Student: How can a small helical protein cover exposed leucines on a target while accommodating the charges beside them? The target is FAD assembly factor SdhE from Methylophilaceae.

Target sequence: MMADAQTANTPTIDTHDAELRRMEWRCRRGMLEMDLLFVDFVSRHLPSLSDTQISALDKLLDLPDNELWNLVSEGEDVSDLATAQVLTMLRSKQ

Starting minibinder: NDERELRRLIRDPEAARRLIDLARRRGYSIARIVRAMRALIKLFGDNVDEIAEMLKDYLRRRQ

Co-folded model of the target and the binder:
């Protein structure tokens, strides 16, 4: 690997597309209602997430489907603000 | 009967038929579609037509 300090040639489209596909892959959970929410969420909200919200999403994606759906559908109290914000976005159809 | 329940939920017979056809093409049982519809209706409330369109769009675009 080169020690090029300018290696961030801003491959923004390619890197972003790869990250989006990776996130979409992780969002394909086999639970149809959940998958539908994530597809909409990725399209409408992912580009505008803050760093803390991206971190929160990453942790949510590690949860089993039933736990994640309970958080989304029941409005379970979560202590982390960024996590709560992401869950609100998942609940939103807009 | 899951097909009957789906028609009850959606009301528009053509919309229900198209969703059933798409689900079968993609390997989803109608029971799974009904479950998803009920879960999404509980979450979003009264927007059944929009929810059905979201499901159809998802199934059309499935990769």
């Amino acid at each position: 690997m080169m020690a090029d300090a300018q290696t961030a040639n801003t491959p923004t489209i390619d890197t972003h597309d790869a990250e989006l596909r990776r996130m979409e892959w992780r969002c394909r959970r086999g639970m149809l209602e959940m998958d539908l929410l994530f597809v909409d969420f990725v399209s409408r909200h992912l580009p505008s997430l803050s760093d803390t919200q991206i971190s929160a999403l990453d942790k949510l994606l590690d949860l089993p489907d039933n736990e994640l759906w309970n958080l989304v559908s029941e409005g379970e109290d979560v202590s982390d603000l960024a996590t709560a914000q992401v869950l609100t976005m998942l609940r939103s159809k807009q | 009967n899951d097909e009957r329940e789906l028609r009850r939920l959606i009301r528009d017979p053509e919309a229900a038929r198209r969703l059933i056809d798409l689900a079968r093409r993609r390997g989803y049982s109608i029971a799974r579609i009904v479950r998803a519809m009920r879960a999404l209706i509980k979450l979003f409330g009264d927007n059944v037509d929009e929810i059905a369109e979201m499901l159809k769009d998802y199934l059309r675009r499935r990769q």

Tutor: Nonpolar groups favor burial, while charges need water or a partner. All structures and outcomes here are computed, not measured. Each candidate carries swaps in the binder and is compared with the baseline, the best design so far.

Student: What about p.Asp2Tyr, p.Arg32Ser, p.Leu40Ile and p.Leu55Phe?

Tutor: Asp2 has no steady contact, Arg32 hydrogen-bonds to target Gly30's backbone, Leu40 touches target Glu33 and Leu37, and Leu55 target Leu32 and Leu36. The candidate ranks worse. Ile40 and Phe55 keep their partners, but Ser32 loses the hydrogen bond, one possible cost.

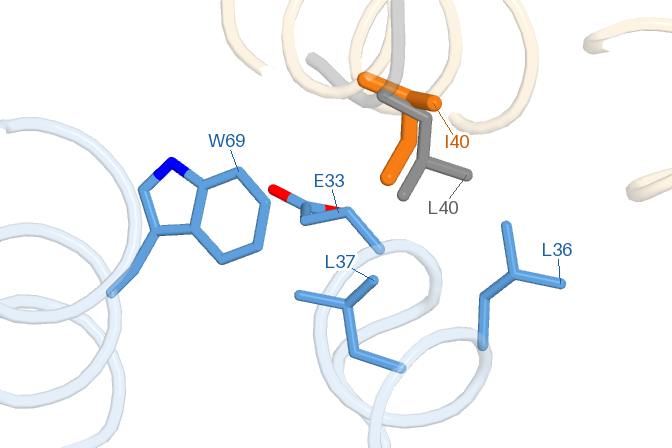
Binder swap p.Leu40Ile by target Glu33, Leu36, Leu37 and Trp69, with the old side chain gray, the new orange and the target blue. The close-ups each come from a single predicted structure, whose polar contacts are dashed; a bond that most other predictions lack is treated as absent in the text.

Student: And p.Ala39Leu, p.Leu40Ile, p.Glu50Leu and p.Tyr58Asn?

Tutor: Besides Leu40's packing, Ala39 meets target Glu33 and Trp69, Glu50 pairs with target Lys93, and Tyr58 covers target Leu32, Asp35 and Val39. This ranks far worse, with no reliable placement. Losing both a ring and a salt bridge may contribute.

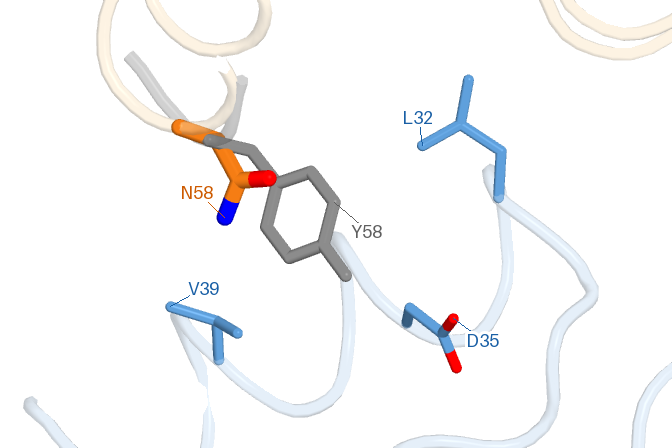
p.Tyr58Asn, overlaid on the earlier pose, by target Leu32, Asp35 and Val39.

Student: What of p.Val34Leu with p.Tyr58Phe?

Tutor: Val34 lacks steady contacts; Tyr58 lies on that same patch. The pair is predicted to be beneficial and becomes the baseline. Leu34 stays uninvolved, while Phe58 covers target Asp35, Leu36 and Val39. A ring without a hydroxyl may suit this largely nonpolar surface.

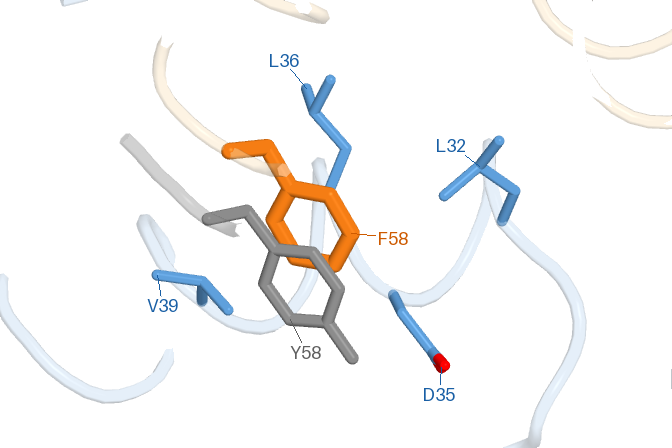
p.Tyr58Phe by target Leu32, Asp35, Leu36 and Val39.

Student: How do p.Ile33Tyr and p.Leu43Thr fare?

Tutor: Ile33 grazes target Leu32, and Leu43 nestles against target Leu37, Trp69, Val72 and Ser73. They rank far worse, leaving the pose uncertain. Small, polar threonine may underfill that site, or tyrosine may crowd its neighbors.

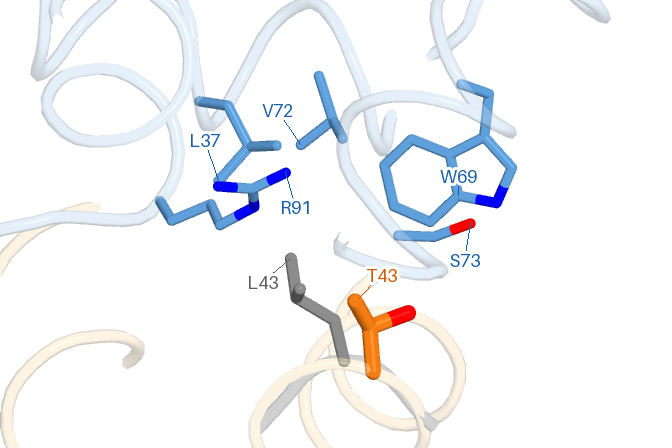
p.Leu43Thr by target Leu37, Trp69, Val72, Ser73 and Arg91.

Student: And p.Ala36Leu with p.Leu55Phe?

Tutor: Ala36 sits against target Leu32 and Glu33; Leu55 now only brushes target Leu36. The prediction is strongly deleterious, and no trustworthy pose emerges. Phe55 appears earlier in a docked candidate, so crowding at binder position 36 is the likelier cause.

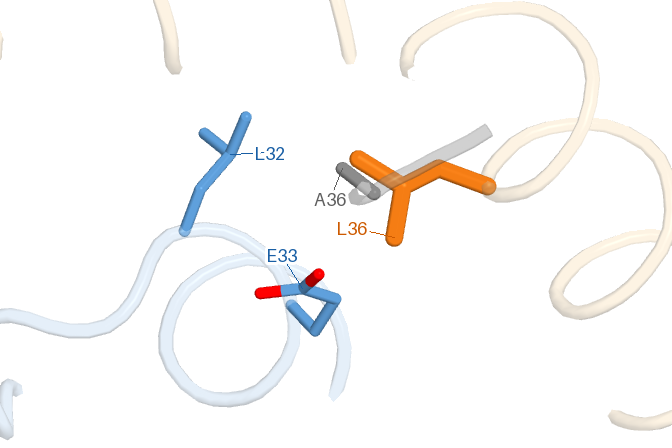
p.Ala36Leu by target Leu32 and Glu33.

Student: What about p.Asn1Pro and p.Phe58Tyr?

Tutor: Asn1 has no steady partner; Phe58 covers target Asp35, Leu36 and Val39. The candidate ranks worse. Tyr58 adds target Leu32, so more contact need not help. With Pro1 making none, the hydroxyl is the suspect, though it isn't isolated.

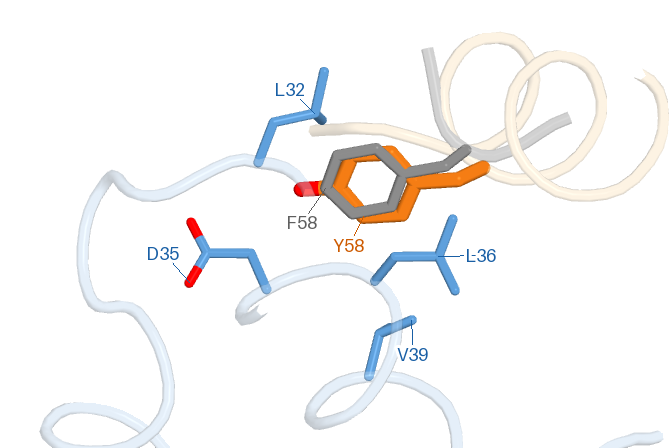
p.Phe58Tyr by target Leu32, Asp35, Leu36 and Val39.

Student: And p.Arg32Tyr with p.Leu43Glu?

Tutor: Arg32 bonds to target Gly30's backbone, and Leu43 occupies its site by target Leu37 and Val72. This ranks far worse and cannot be placed confidently. Burying a carboxylate among nonpolar groups is probably costly.

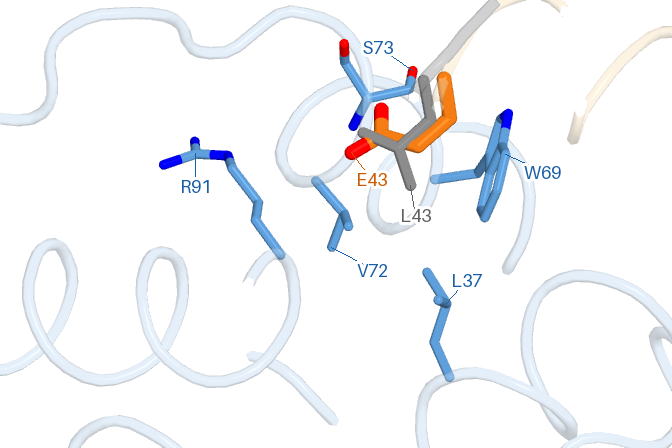
p.Leu43Glu by target Leu37, Trp69, Val72, Ser73 and Arg91.

Student: What do p.Ala39Gly and p.Arg60Glu do?

Tutor: Ala39 touches target Glu33 and Trp69; Arg60 touches nothing steadily. Together they rank better and carry forward. Gly39 just skims Trp69 and Glu60 makes no steady contact, but binder Lys42 reaches target Ser73, and binder Arg32 and Leu59 reach target Leu32. Removing the methyl may let the helix settle differently.

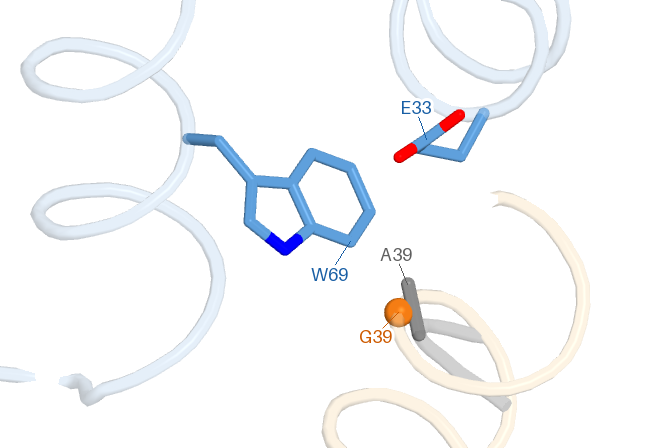
p.Ala39Gly by target Glu33 and Trp69.

Student: And p.Asp2Pro with p.Ile10Val?

Tutor: Neither original residue holds the target. The pair is predicted to be neutral, so the baseline stands. Both replacements also stay off the interface, which probably explains it, though binder Lys42 leaves target Ser73.

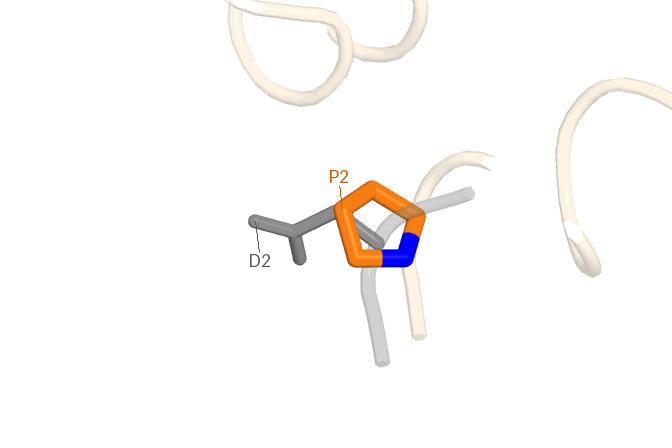
p.Asp2Pro, with no target residue close enough to draw.

Student: What about p.Ile10Val, p.Arg32Glu, p.Ile33Val and p.Asp57Glu?

Tutor: Ile10 and Asp57 lack steady contacts. Arg32 bonds to target Gly30 and rests on target Leu32, which Ile33 grazes. The set ranks better and becomes the baseline. Glu32 loses the hydrogen bond, and binder Arg62 its salt bridge to target Asp35. However, binder Ala36, Leu55 and Phe58 gain target Leu32. That repacking may compensate, but no single swap earns the credit.

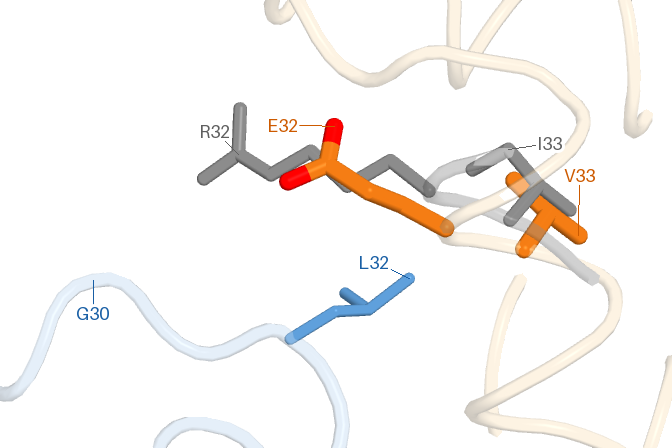
p.Arg32Glu and p.Ile33Val by target Gly30 and Leu32.

Student: And p.Leu43Glu with p.Asp46Ala?

Tutor: Leu43 now contacts target Leu37, Val72 and Arg91; Asp46 pairs with target Lys93. The result ranks far worse. Glu43 shifts to target Trp69 and Ser73, Ala46 has no partner, and binder Lys42 loses its bridge to target Glu74. Both packing and charge pairing seem to suffer.

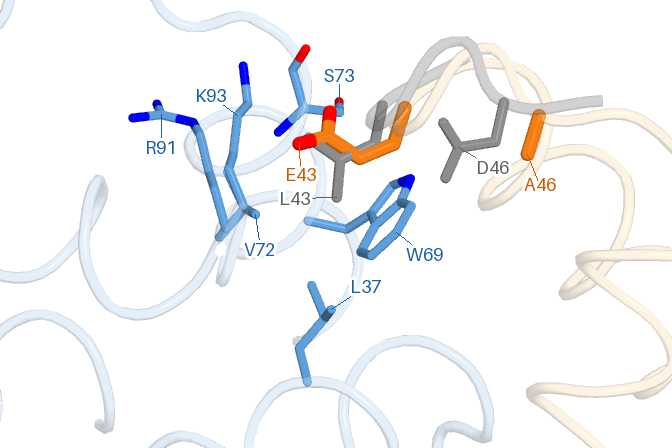
p.Leu43Glu and p.Asp46Ala by target Leu37, Trp69, Val72, Ser73, Arg91 and Lys93.

Student: How about p.Tyr28Lys and p.Met54Leu?

Tutor: Tyr28 leans on target Leu32, and Met54 on target Leu36. The swaps are predicted to be deleterious. Lys28 lets go and the shorter Leu54 hardly reaches, probably leaving both target leucines less covered.

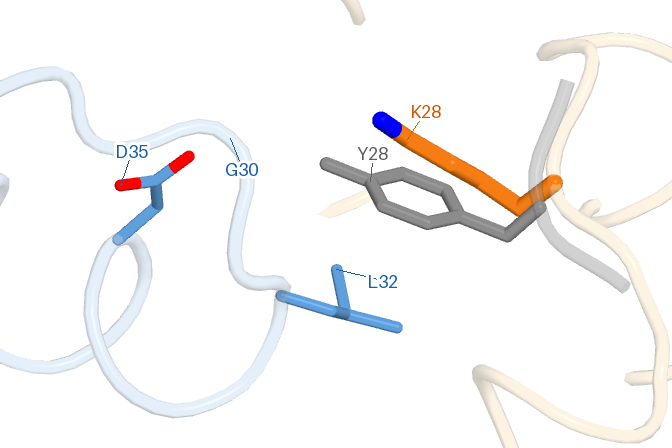
p.Tyr28Lys by target Gly30, Leu32 and Asp35.

Student: And p.Arg35Leu with p.Asp46Gln?

Tutor: Arg35 forms a salt bridge with target Glu33, as Asp46 does with target Lys93. The candidate ranks worse. The uncharged replacements keep neither bridge, a plausible reason, although their shares can't be separated.

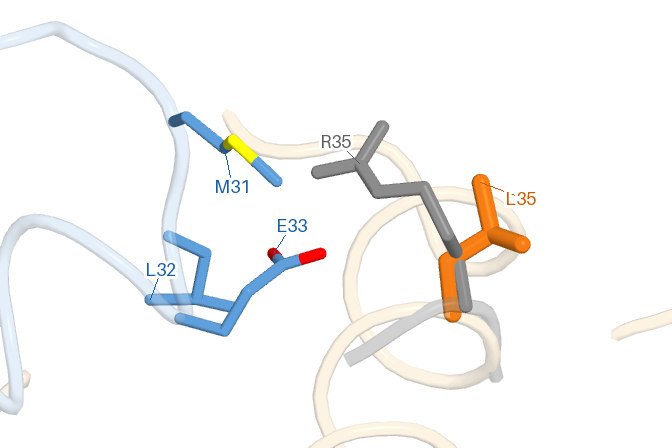
p.Arg35Leu by target Met31, Leu32 and Glu33.

Student: What of p.Leu43Lys and p.Phe58Tyr?

Tutor: Leu43 meets target Leu37, Val72 and Arg91; Phe58 spans target Leu32, Asp35, Leu36 and Val39. They rank far worse. Tyr58 keeps those partners. Lys43 hydrogen-bonds to Val72's backbone but abandons Leu37 and brings positive charge near Arg91, likely outweighing that bond.

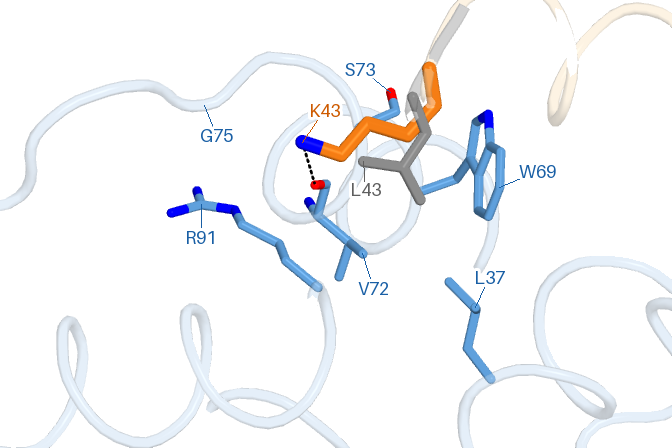
p.Leu43Lys by target Leu37, Trp69, Val72, Ser73 and Arg91.

Student: And p.Ala36Ser, p.Lys42Arg, p.Leu43Tyr and p.Asp46Ser?

Tutor: Ala36 touches target Leu32 and Glu33, Leu43 fills its usual site, and Lys42 and Asp46 pair with target Glu74 and Lys93. The prediction is strongly deleterious. Ser36 hydrogen-bonds to Glu33 and Tyr43 finds packing, but both salt bridges vanish, as does binder Arg35's. Tyrosine's bulk may displace the helix.

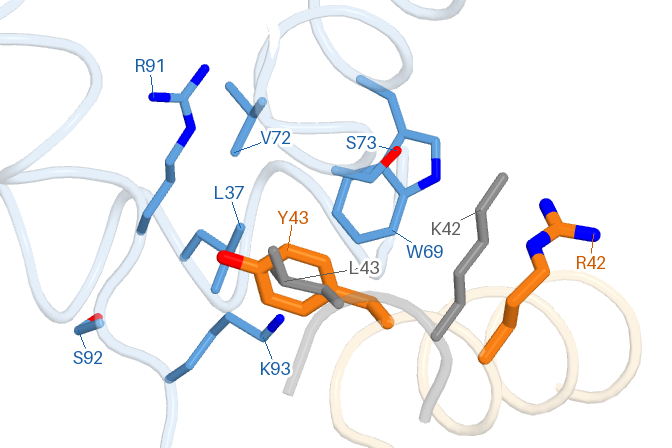
p.Leu43Tyr and p.Lys42Arg by target Leu37, Trp69, Val72, Ser73, Arg91 and Lys93.

Student: What about p.Ala36Glu, p.Lys42Asp, p.Glu50Asp and p.Leu55Pro?

Tutor: Ala36 adjoins target Leu32 and Glu33, Lys42 pairs with target Glu74, Glu50 skims target Lys93, and Leu55 covers target Leu32 and Leu36. This ranks far worse, without a dependable pose. The new acids at 36 and 42 could repel the target's glutamates, and proline could break the helix.

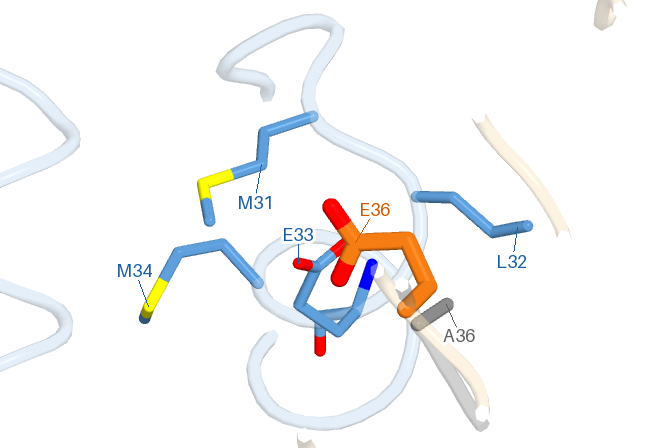
p.Ala36Glu, overlaid on the earlier pose, by target Met31, Leu32, Glu33 and Met34.

Student: And p.Arg35Tyr with p.Gly39Lys?

Tutor: Arg35 pairs with target Glu33, while Gly39 lightly touches target Trp69. The pair ranks worse. Tyr35 disengages; Lys39 takes over the salt bridge and lies against Trp69. The new bridge may not repay the lost one, or the added bulk may fit poorly.

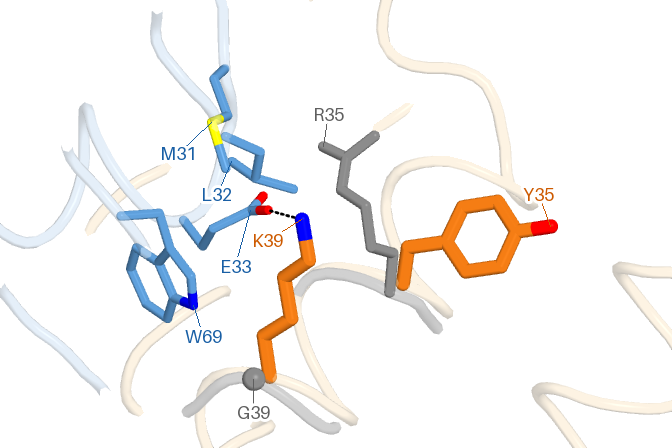
p.Gly39Lys and p.Arg35Tyr by target Met31, Leu32, Glu33 and Trp69.

Student: How do p.Asp12Asn, p.Val33Ile, p.Gly39Ala and p.Leu55Ile fare?

Tutor: Asp12 has no steady contact, Val33 grazes target Leu32, Gly39 grazes target Trp69, and Leu55 covers target Leu32 and Leu36. The set is predicted to be deleterious. Ala39 regains packing on target Glu33 and Trp69, but Ile55 scarcely reaches either leucine, perhaps because it branches nearer the backbone.

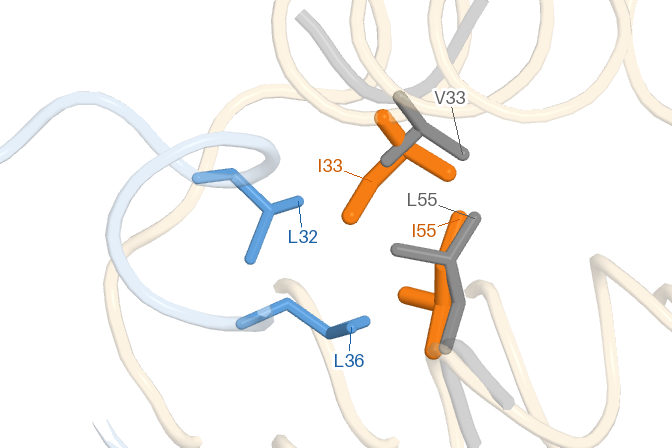
p.Leu55Ile and p.Val33Ile by target Leu32 and Leu36.

Student: Which design comes out best?

Tutor: The one carrying p.Ile10Val, p.Arg32Glu, p.Ile33Val, p.Val34Leu, p.Ala39Gly, p.Asp57Glu, p.Tyr58Phe and p.Arg60Glu. It ranks far better than the start, with a confidently predicted interface.

Final sequence: NDERELRRLVRDPEAARRLIDLARRRGYSIAEVLRAMRGLIKLFGDNVDEIAEMLKEFLERRQ

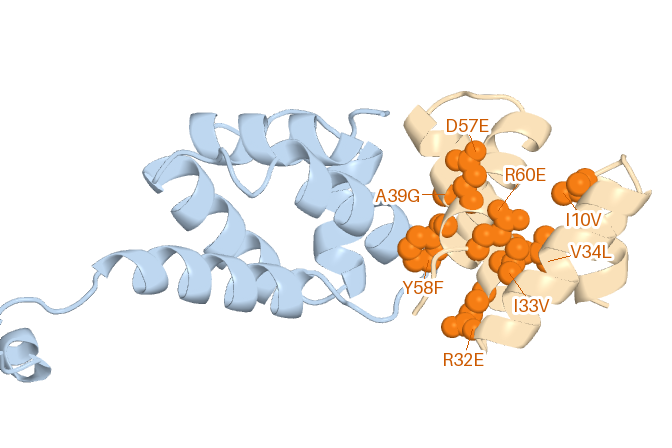
The whole final complex, with the target pale blue, the binder pale orange and changed side chains as orange spheres.

Student: So what does this target want from a binder?

Tutor: The predictions favor nonpolar cover for target Leu32, Leu36, Leu37 and Val39, supplied by binder Tyr28, Leu40, Leu43, Phe44, Met54, Leu55 and Phe58. Leucine at 43 and phenylalanine at 58 have the most repeated support. They also favor small binder residues, Ala36 and Gly39, near target Glu33, and complementary charges: binder Arg35, Lys42 and Asp46 opposite target Glu33, Glu74 and Lys93.

Because swaps come in groups, each preference is an inference. Still, the predictions argue against charged, polar or oversized residues at binder position 43, bulk at 36 or 39, a hydroxyl at 58, and giving up those three salt bridges.